The target is a bacterial dephospho-CoA kinase, or possibly one domain of it.

Target sequence: MRVIQVAPYNPQWPAEYEREKQLILASIPIQELLVHHIGSTSVQGLAAKPIIDLLIEVRDVEELDHCTAAFESLGYDCKGEFGIPDRRYFQKGESDRTHQIHAFEKGSIGARRHLAFRDYLIAHNAIANEYAELKYQAARACENTIEVYCEFKNKFIVFHEKRALAWVEDNI

Starting binder: QSVEDLLKEALREDGPEYFFFWPADGDDPEDALYALLKKVSKKADSDMSEELIEELIEAAKNAKSAEEMIEVFLSVLRKY

This is the structural model for those sequences.
Amino acid sequence: MRVIQVAPYNPQWPAEYEREKQLILASIPIQELLVHHIGSTSVQGLAAKPIIDLLIEVRDVEELDHCTAAFESLGYDCKGEFGIPDRRYFQKGESDRTHQIHAFEKGSIGARRHLAFRDYLIAHNAIANEYAELKYQAARACENTIEVYCEFKNKFIVFHEKRALAWVEDNI
Amino acid sequence: QSVEDLLKEALREDGPEYFFFWPADGDDPEDALYALLKKVSKKADSDMSEELIEELIEAAKNAKSAEEMIEVFLSVLRKY
């Protein structure tokens, strides 16, 4: 039932992100709203699912609960926390998912985890290449068994996420 | 360890397994939820069917909070 998609890096992904960022900034009536490109599509050369992940940082995520109509006007489904306390999650494109928004309080651990992992992969090309190879290998080995694919990926992510957070702290 | 206890641990921000279930560059949240439920089934030595797991995910699609998601999961599980 669940489909595993790993595509080669698409050089149009940064432009797709930037277009969506501008729509969000123009439509969501929140001051001090920060929008970031995150996830594998934010790392040049990195194979990824062809879905643009955006991170929004706000002063208080509860402010976004009053922006439902604005998000819906951009084509988003507002999913609330969807399993992660203190996150607001938005998705665009039902069966043909195109964009996913993860919103957190600015400076929160949720925001920092995503940004640190992105920056870590950008700074460490060999690790990014290993991640791409692992995703292709997992996709082939799992024969569209999503939980096996996720298990392979998640071990890599958890290992390096902790290192990414420490790395960012050392470079401040 | 029961399915209920494991679900509560997996959805708890300060839990030991939190980062594993919700990694920074994780999959689509529905796919991440599927993987979580498979892991919970395995840890609880419970043979949750594919049909039950998909029913749990479908029921959780509109849960707006982590607490509501747990309540929805337990409501579905009580039917069985």
């Amino acid at each position: 039932m669940r489909v595993i998609q790993v595509a080669p890096y698409n050089p149009q992904w940064p432009a797709e992100y930037e277009r969506e960022k501008q729509l969000i900034l123009a439509s969501i009536p929140i001051q001090e709203l920060l929008v970031h490109h995150i996830g594998s599509t934010s790392v040049q050369g990195l194979a990824a699912k062809p879905i643009i992940d955006l991170l929004i940082e706000v002063r208080d995520v509860e402010e976004l609960d009053h922006c439902t109509a604005a998000f819906e006007s951009l084509g988003y489904d507002c999913k609330g926390e969807f399993g992660i306390p203190d996150r607001r999650y938005f998705q665009k494109g039902e069966s043909d998912r195109t964009h996913q928004i993860h919103a957190f309080e600015k400076g929160s651990i949720g925001a920092r985890r995503h940004l640190a992992f992105r920056d870590y992969l950008i700074a460490h090309n060999a690790i990014a290449n290993e991640y791409a190879e692992l995703k292709y290998q997992a996709a082939r080995a799992c024969e569209n068994t999503i939980e096996v694919y996720c298990e392979f990926k998640n071990k890599f992510i958890v290992f390096h996420e902790k290192r990414a957070l420490a790395w960012v702290e050392d470079n401040i | 360890q029961s399915v209920e206890d494991l679900l509560k641990e997996a959805l708890r921000e300060d839990g030991p397994e939190y980062f594993f279930f919700w990694p920074a560059d994780g999959d689509d949240p529905e796919d991440a939820l599927y993987a979580l439920l498979k892991k919970v089934s395995k840890k609880a030595d419970s043979d949750m069917s594919e049909e039950l797991i998909e029913e749990l995910i479908e029921a959780a699609k509109n849960a707006k909070s982590a607490e509501e998601m747990i309540e929805v999961f337990l409501s579905v599980l009580r039917k069985y």

All structures and binding effects here are computational predictions, not experimental measurements.

Problem: Does changing the binder's F to D at position 19 and D to T at position 25 reduce its affinity?

Solution: No, predicted affinity seems steady, so the starting design stays. In the first helix, D19 swaps packing against the target's R113 for a salt bridge. T25 touches only the target's F117, giving up hydrogen bonds to S40, Y131 and K153. Gains and losses may cancel.

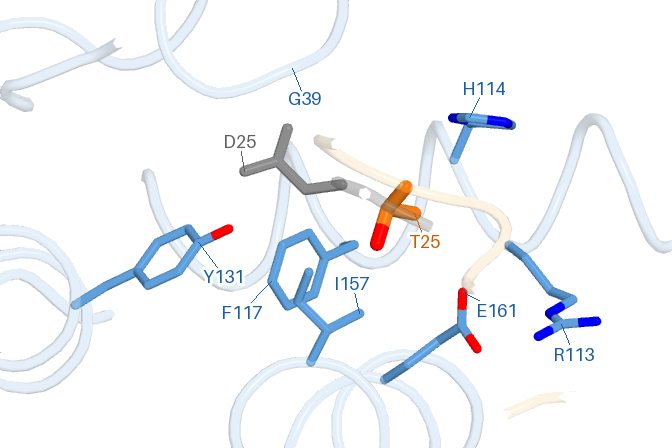
D to T at position 25, with the old side chain gray, the new one orange, and target residues including F117 and Y131 blue. Here and below, any dashes link polar atoms that lie close in one sampled model; the description keeps to bonds found in a majority of the models.

Problem: Are I to Q at position 57 and A to F at position 60 bad news for binding?

Solution: Yes, predicted binding weakens. In the third helix, Q57 hydrogen-bonds to the target's R2 where isoleucine packed, while F60, like alanine, only grazes the target's F82. The binder shifts, but these contacts don't explain the decline.

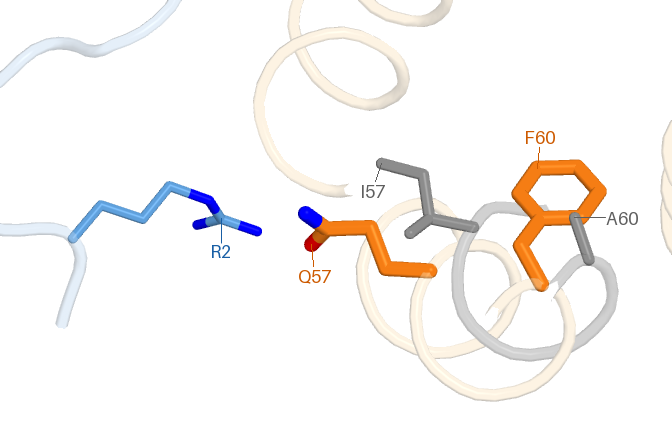
I to Q at position 57 and A to F at position 60, with target R2.

Problem: Does binding rise after D to F at position 27 and E to H at position 54?

Solution: No, it is predicted to fall. Loop residue 27 keeps touching the target's C150 but loses Y149 and a salt bridge to K153. H54 gives up the bridge to the target's R2. Together, these losses plausibly account for the drop.

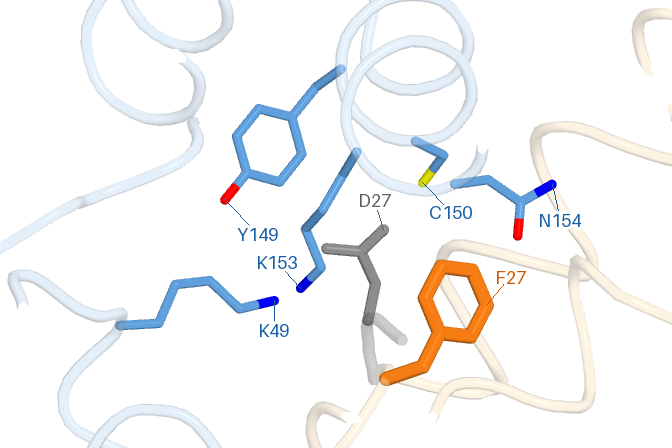
D to F at position 27, with target Y149, C150 and K153.

Problem: Do E to I at position 30 and M to A at position 69 reduce affinity?

Solution: Yes, predicted affinity seems to decrease, and the model cannot place the binder reliably. Both original residues pack against the target's F82, and E30 also pairs with its R2. Losing that support could matter, but the new contacts are unknown.

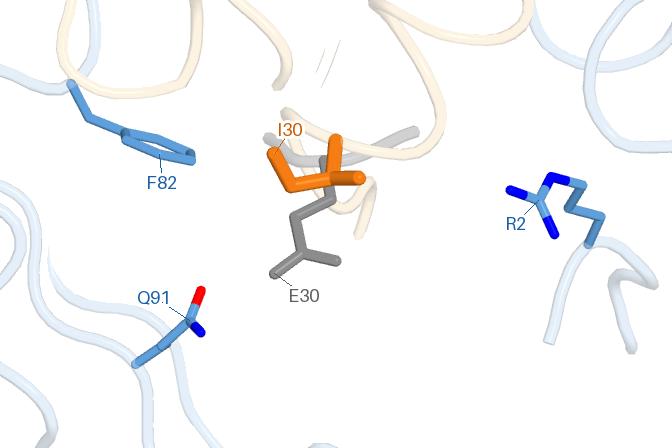
E to I at position 30, with target R2, F82 and Q91.

Problem: Are D to V at position 25 and I to D at position 57 bad news?

Solution: No, they are neither good nor bad for predicted binding, and neither is kept. The binder shifts, leaving V25 only a backbone hydrogen bond to the target's K153. D57 gains a salt bridge to the target's R2, which may compensate.

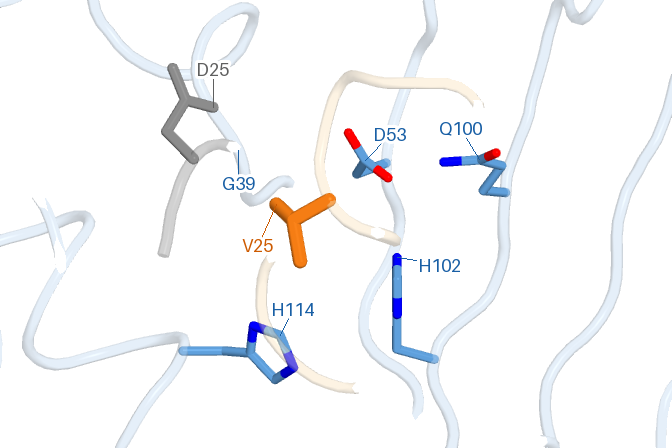
D to V at position 25, with the old binder laid onto the new pose near target G39, D53 and H114.

Problem: Does binding rise after D to R at position 25 and G to S at position 26?

Solution: No, the prediction stays flat, and the starting design remains. In a shifted pose, R25 merely brushes the target's I157, and S26 its H102. The aspartate's hydrogen bonds look dispensable here, perhaps because new contacts form, including binder D28 with target K49.

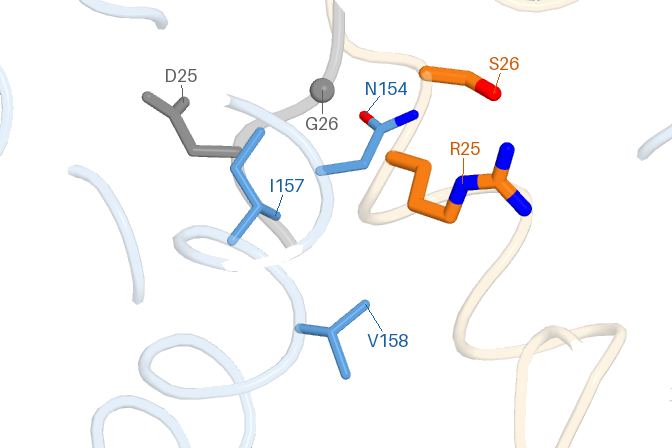
D to R at position 25 and G to S at position 26, with the old binder laid onto the new pose near target N154, I157 and V158.

Problem: Do A to L at position 24 and P to E at position 29 reduce affinity?

Solution: No, predicted affinity seems to increase, making this the best design so far. L24 loses alanine's backbone hydrogen bonds but still packs against the target's R113, H114, F117 and E161, and now reaches I157. In the second helix, E29 stays against the target's F82 and Y89, adding a salt bridge to R87 and a backbone hydrogen bond to Q100. Fuller packing and charge pairing could both contribute.

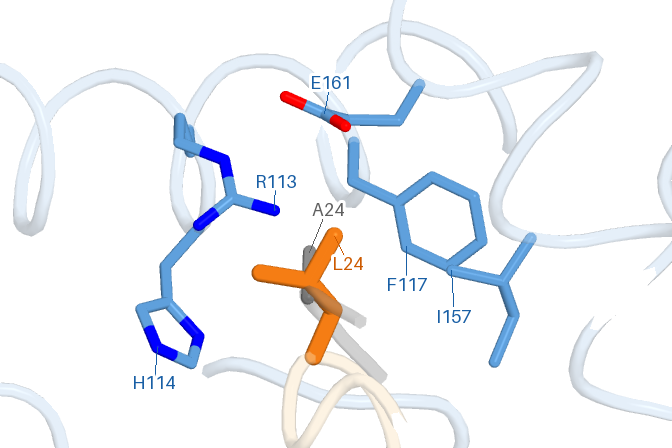
A to L at position 24, with target H114, F117 and I157.

Problem: Are D to Q at position 25 and E to Y at position 29 bad news?

Solution: Yes, modelled binding falls below that of the best design so far. Q25 hydrogen-bonds to the target's H114 but loses S40, Y131 and a salt bridge to K135. Y29 retains only the target's F82, and the binder shifts. Since position 25 tolerates other substitutions in the starting design, losing E29 is the likelier cause.

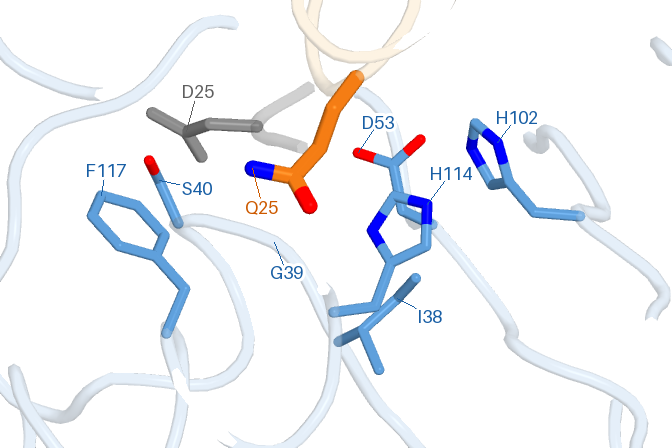
D to Q at position 25, with target G39, S40 and H114.

Problem: Does binding rise after D to E at position 28 and A to Q at position 35?

Solution: No, it is predicted to fall sharply. The longer E28 moves its salt bridge from the target's R97 to R2, while binder residues Y34 and E54 lose R2. Q35 touches the target's C150 but no longer E147. The extra length may disturb a close fit at either site.

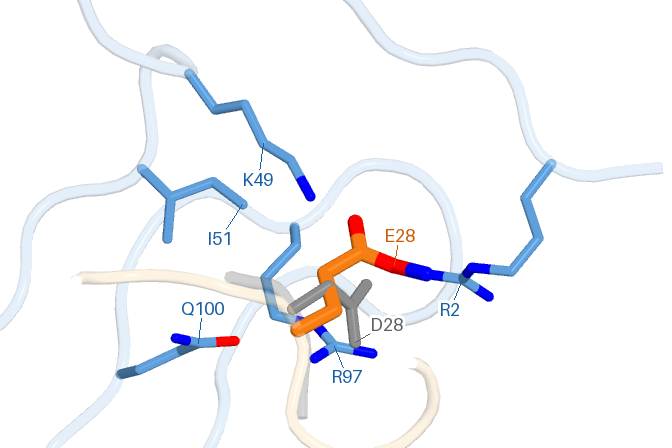
D to E at position 28, with target R2 and R97.

Problem: Do P to A at position 23 and L to P at position 33 reduce affinity?

Solution: No, predicted affinity seems to increase greatly, and both are carried forward. A23 gives up proline's packing on the target's I84, while P33 settles against the target's F82, which leucine only skimmed. Binder F20 gains I84 and F104, and binder P16 gains P85. Proline constrains the backbone, so these substitutions may work by reseating the helices.

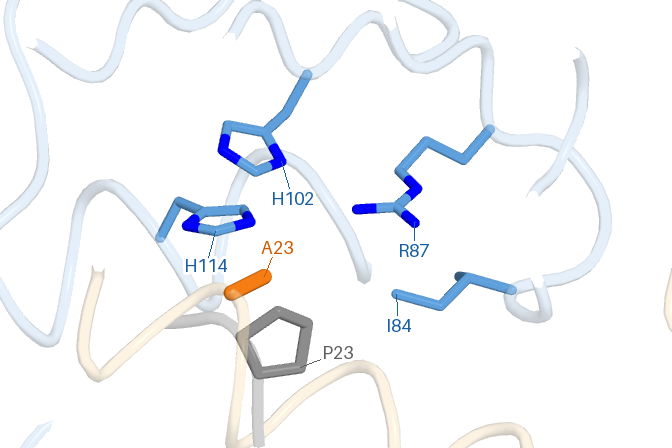
P to A at position 23, with target I84, R87, H102 and H114.

Problem: Are A to V at position 35 and V to G at position 40 bad news?

Solution: Yes, very bad news for predicted binding, with no trustworthy pose emerging. A35 packs against the target's E147, whereas V40 has no lasting target contact. Glycine tends to destabilize helices, so the binder's own fold may suffer.

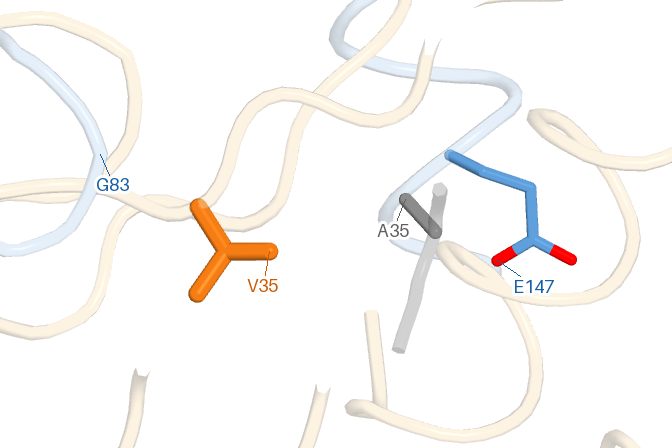
A to V at position 35, with the variant laid onto the earlier pose near target G83 and E147.

Problem: Does binding rise after F to Y at position 20 and F to W at position 21?

Solution: No, it stays flat in the model, and both phenylalanines remain. Y20 keeps the target's I84, F104, G110 and R113 but loses H114. W21 adds the target's N154 to I157 and V158. Larger rings apparently fit without helping.

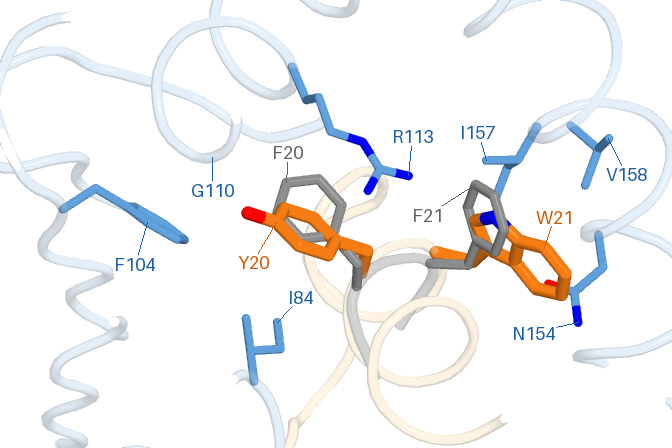
F to Y at position 20 and F to W at position 21, with target I84, F104, I157 and V158.

Problem: Do D to M at position 27 and A to V at position 35 reduce affinity?

Solution: No, predicted affinity seems to increase, and this becomes the best design so far. M27 trades the salt bridge to the target's K153 for packing against I146, Y149 and C150, a largely nonpolar patch that suits a flexible, hydrophobic chain. V35 touches the target's E147 as alanine did. Valine is evidently tolerated here, which points to G40 in the earlier decline.

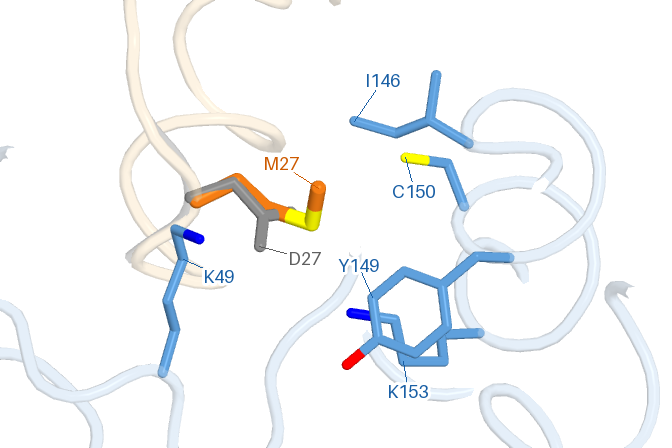
D to M at position 27, with target I146, Y149 and C150.

Problem: Are P to A at position 16 and L to V at position 24 bad news?

Solution: Yes, predicted binding drops steeply. A16 loses the target's P85. The shorter V24 keeps the target's F117 and gains backbone hydrogen bonds to S40, but loses H114, I157 and E161. Those bonds apparently cannot replace the packing lost at the two sites.

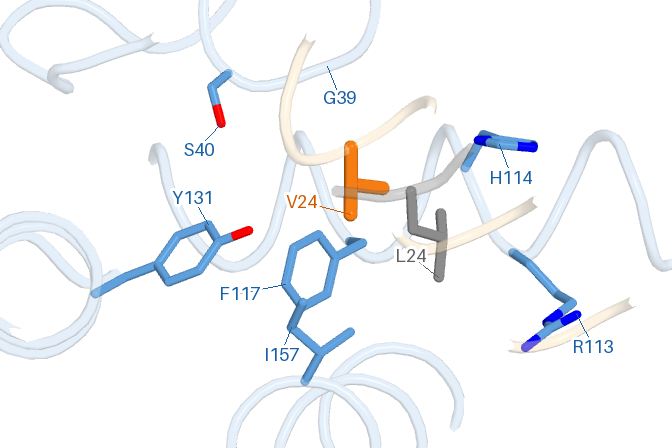
L to V at position 24, with target S40, H114, F117 and I157.

Problem: Does binding rise after F to M at position 21 and S to N at position 65?

Solution: No, it is predicted to stay flat, so neither is kept. M21 holds the target's V158 but loses I157 and E161. Loop residue N65 packs against the target's E81, perhaps offsetting that loss.

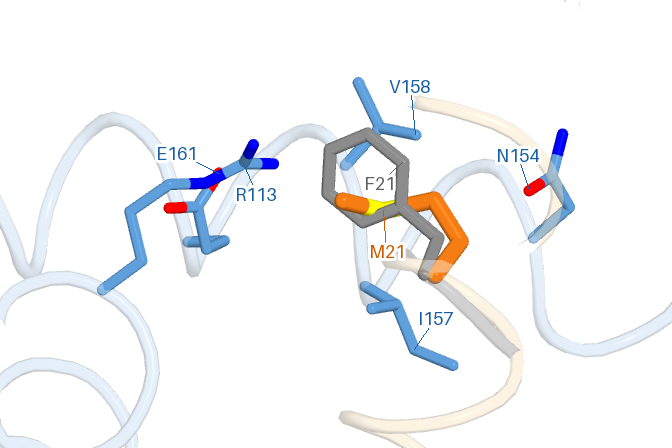
F to M at position 21, with target I157, V158 and E161.

The best design overall is predicted, with a confident interface, to bind far better than the start. It carries P to A at 23, A to L at 24, D to M at 27, P to E at 29, L to P at 33 and A to V at 35.

Final binder: QSVEDLLKEALREDGPEYFFFWALDGMDEEDAPYVLLKKVSKKADSDMSEELIEELIEAAKNAKSAEEMIEVFLSVLRKY

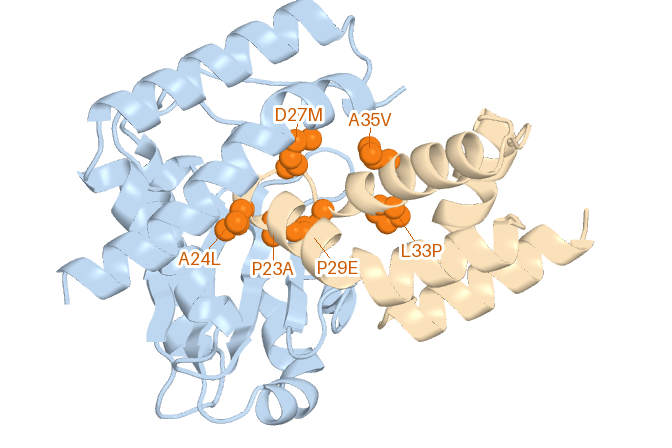
The final complex, with the target pale blue, the binder pale orange and the substituted side chains as orange spheres.

The predictions favor nonpolar binder side chains at several patches: an aromatic at 20 against target I84 and F104, leucine at 24 against F117 and I157, and methionine at 27 against I146, Y149 and C150. They also favor prolines at 16 and 33, against target P85 and F82, paired with alanine at 23. Acidic residues at 28, 29, 30 and 54 suit the target's R97, R87, K79 and R2. Positions 21 and 25 tolerate some variety.

Because substitutions come in pairs, individual credit is uncertain, but the predictions argue against valine at 24, phenylalanine at 27, a longer acid at 28, tyrosine at 29, glutamine at 35, glycine at 40, and stripping the F82 contacts from 30 and 69.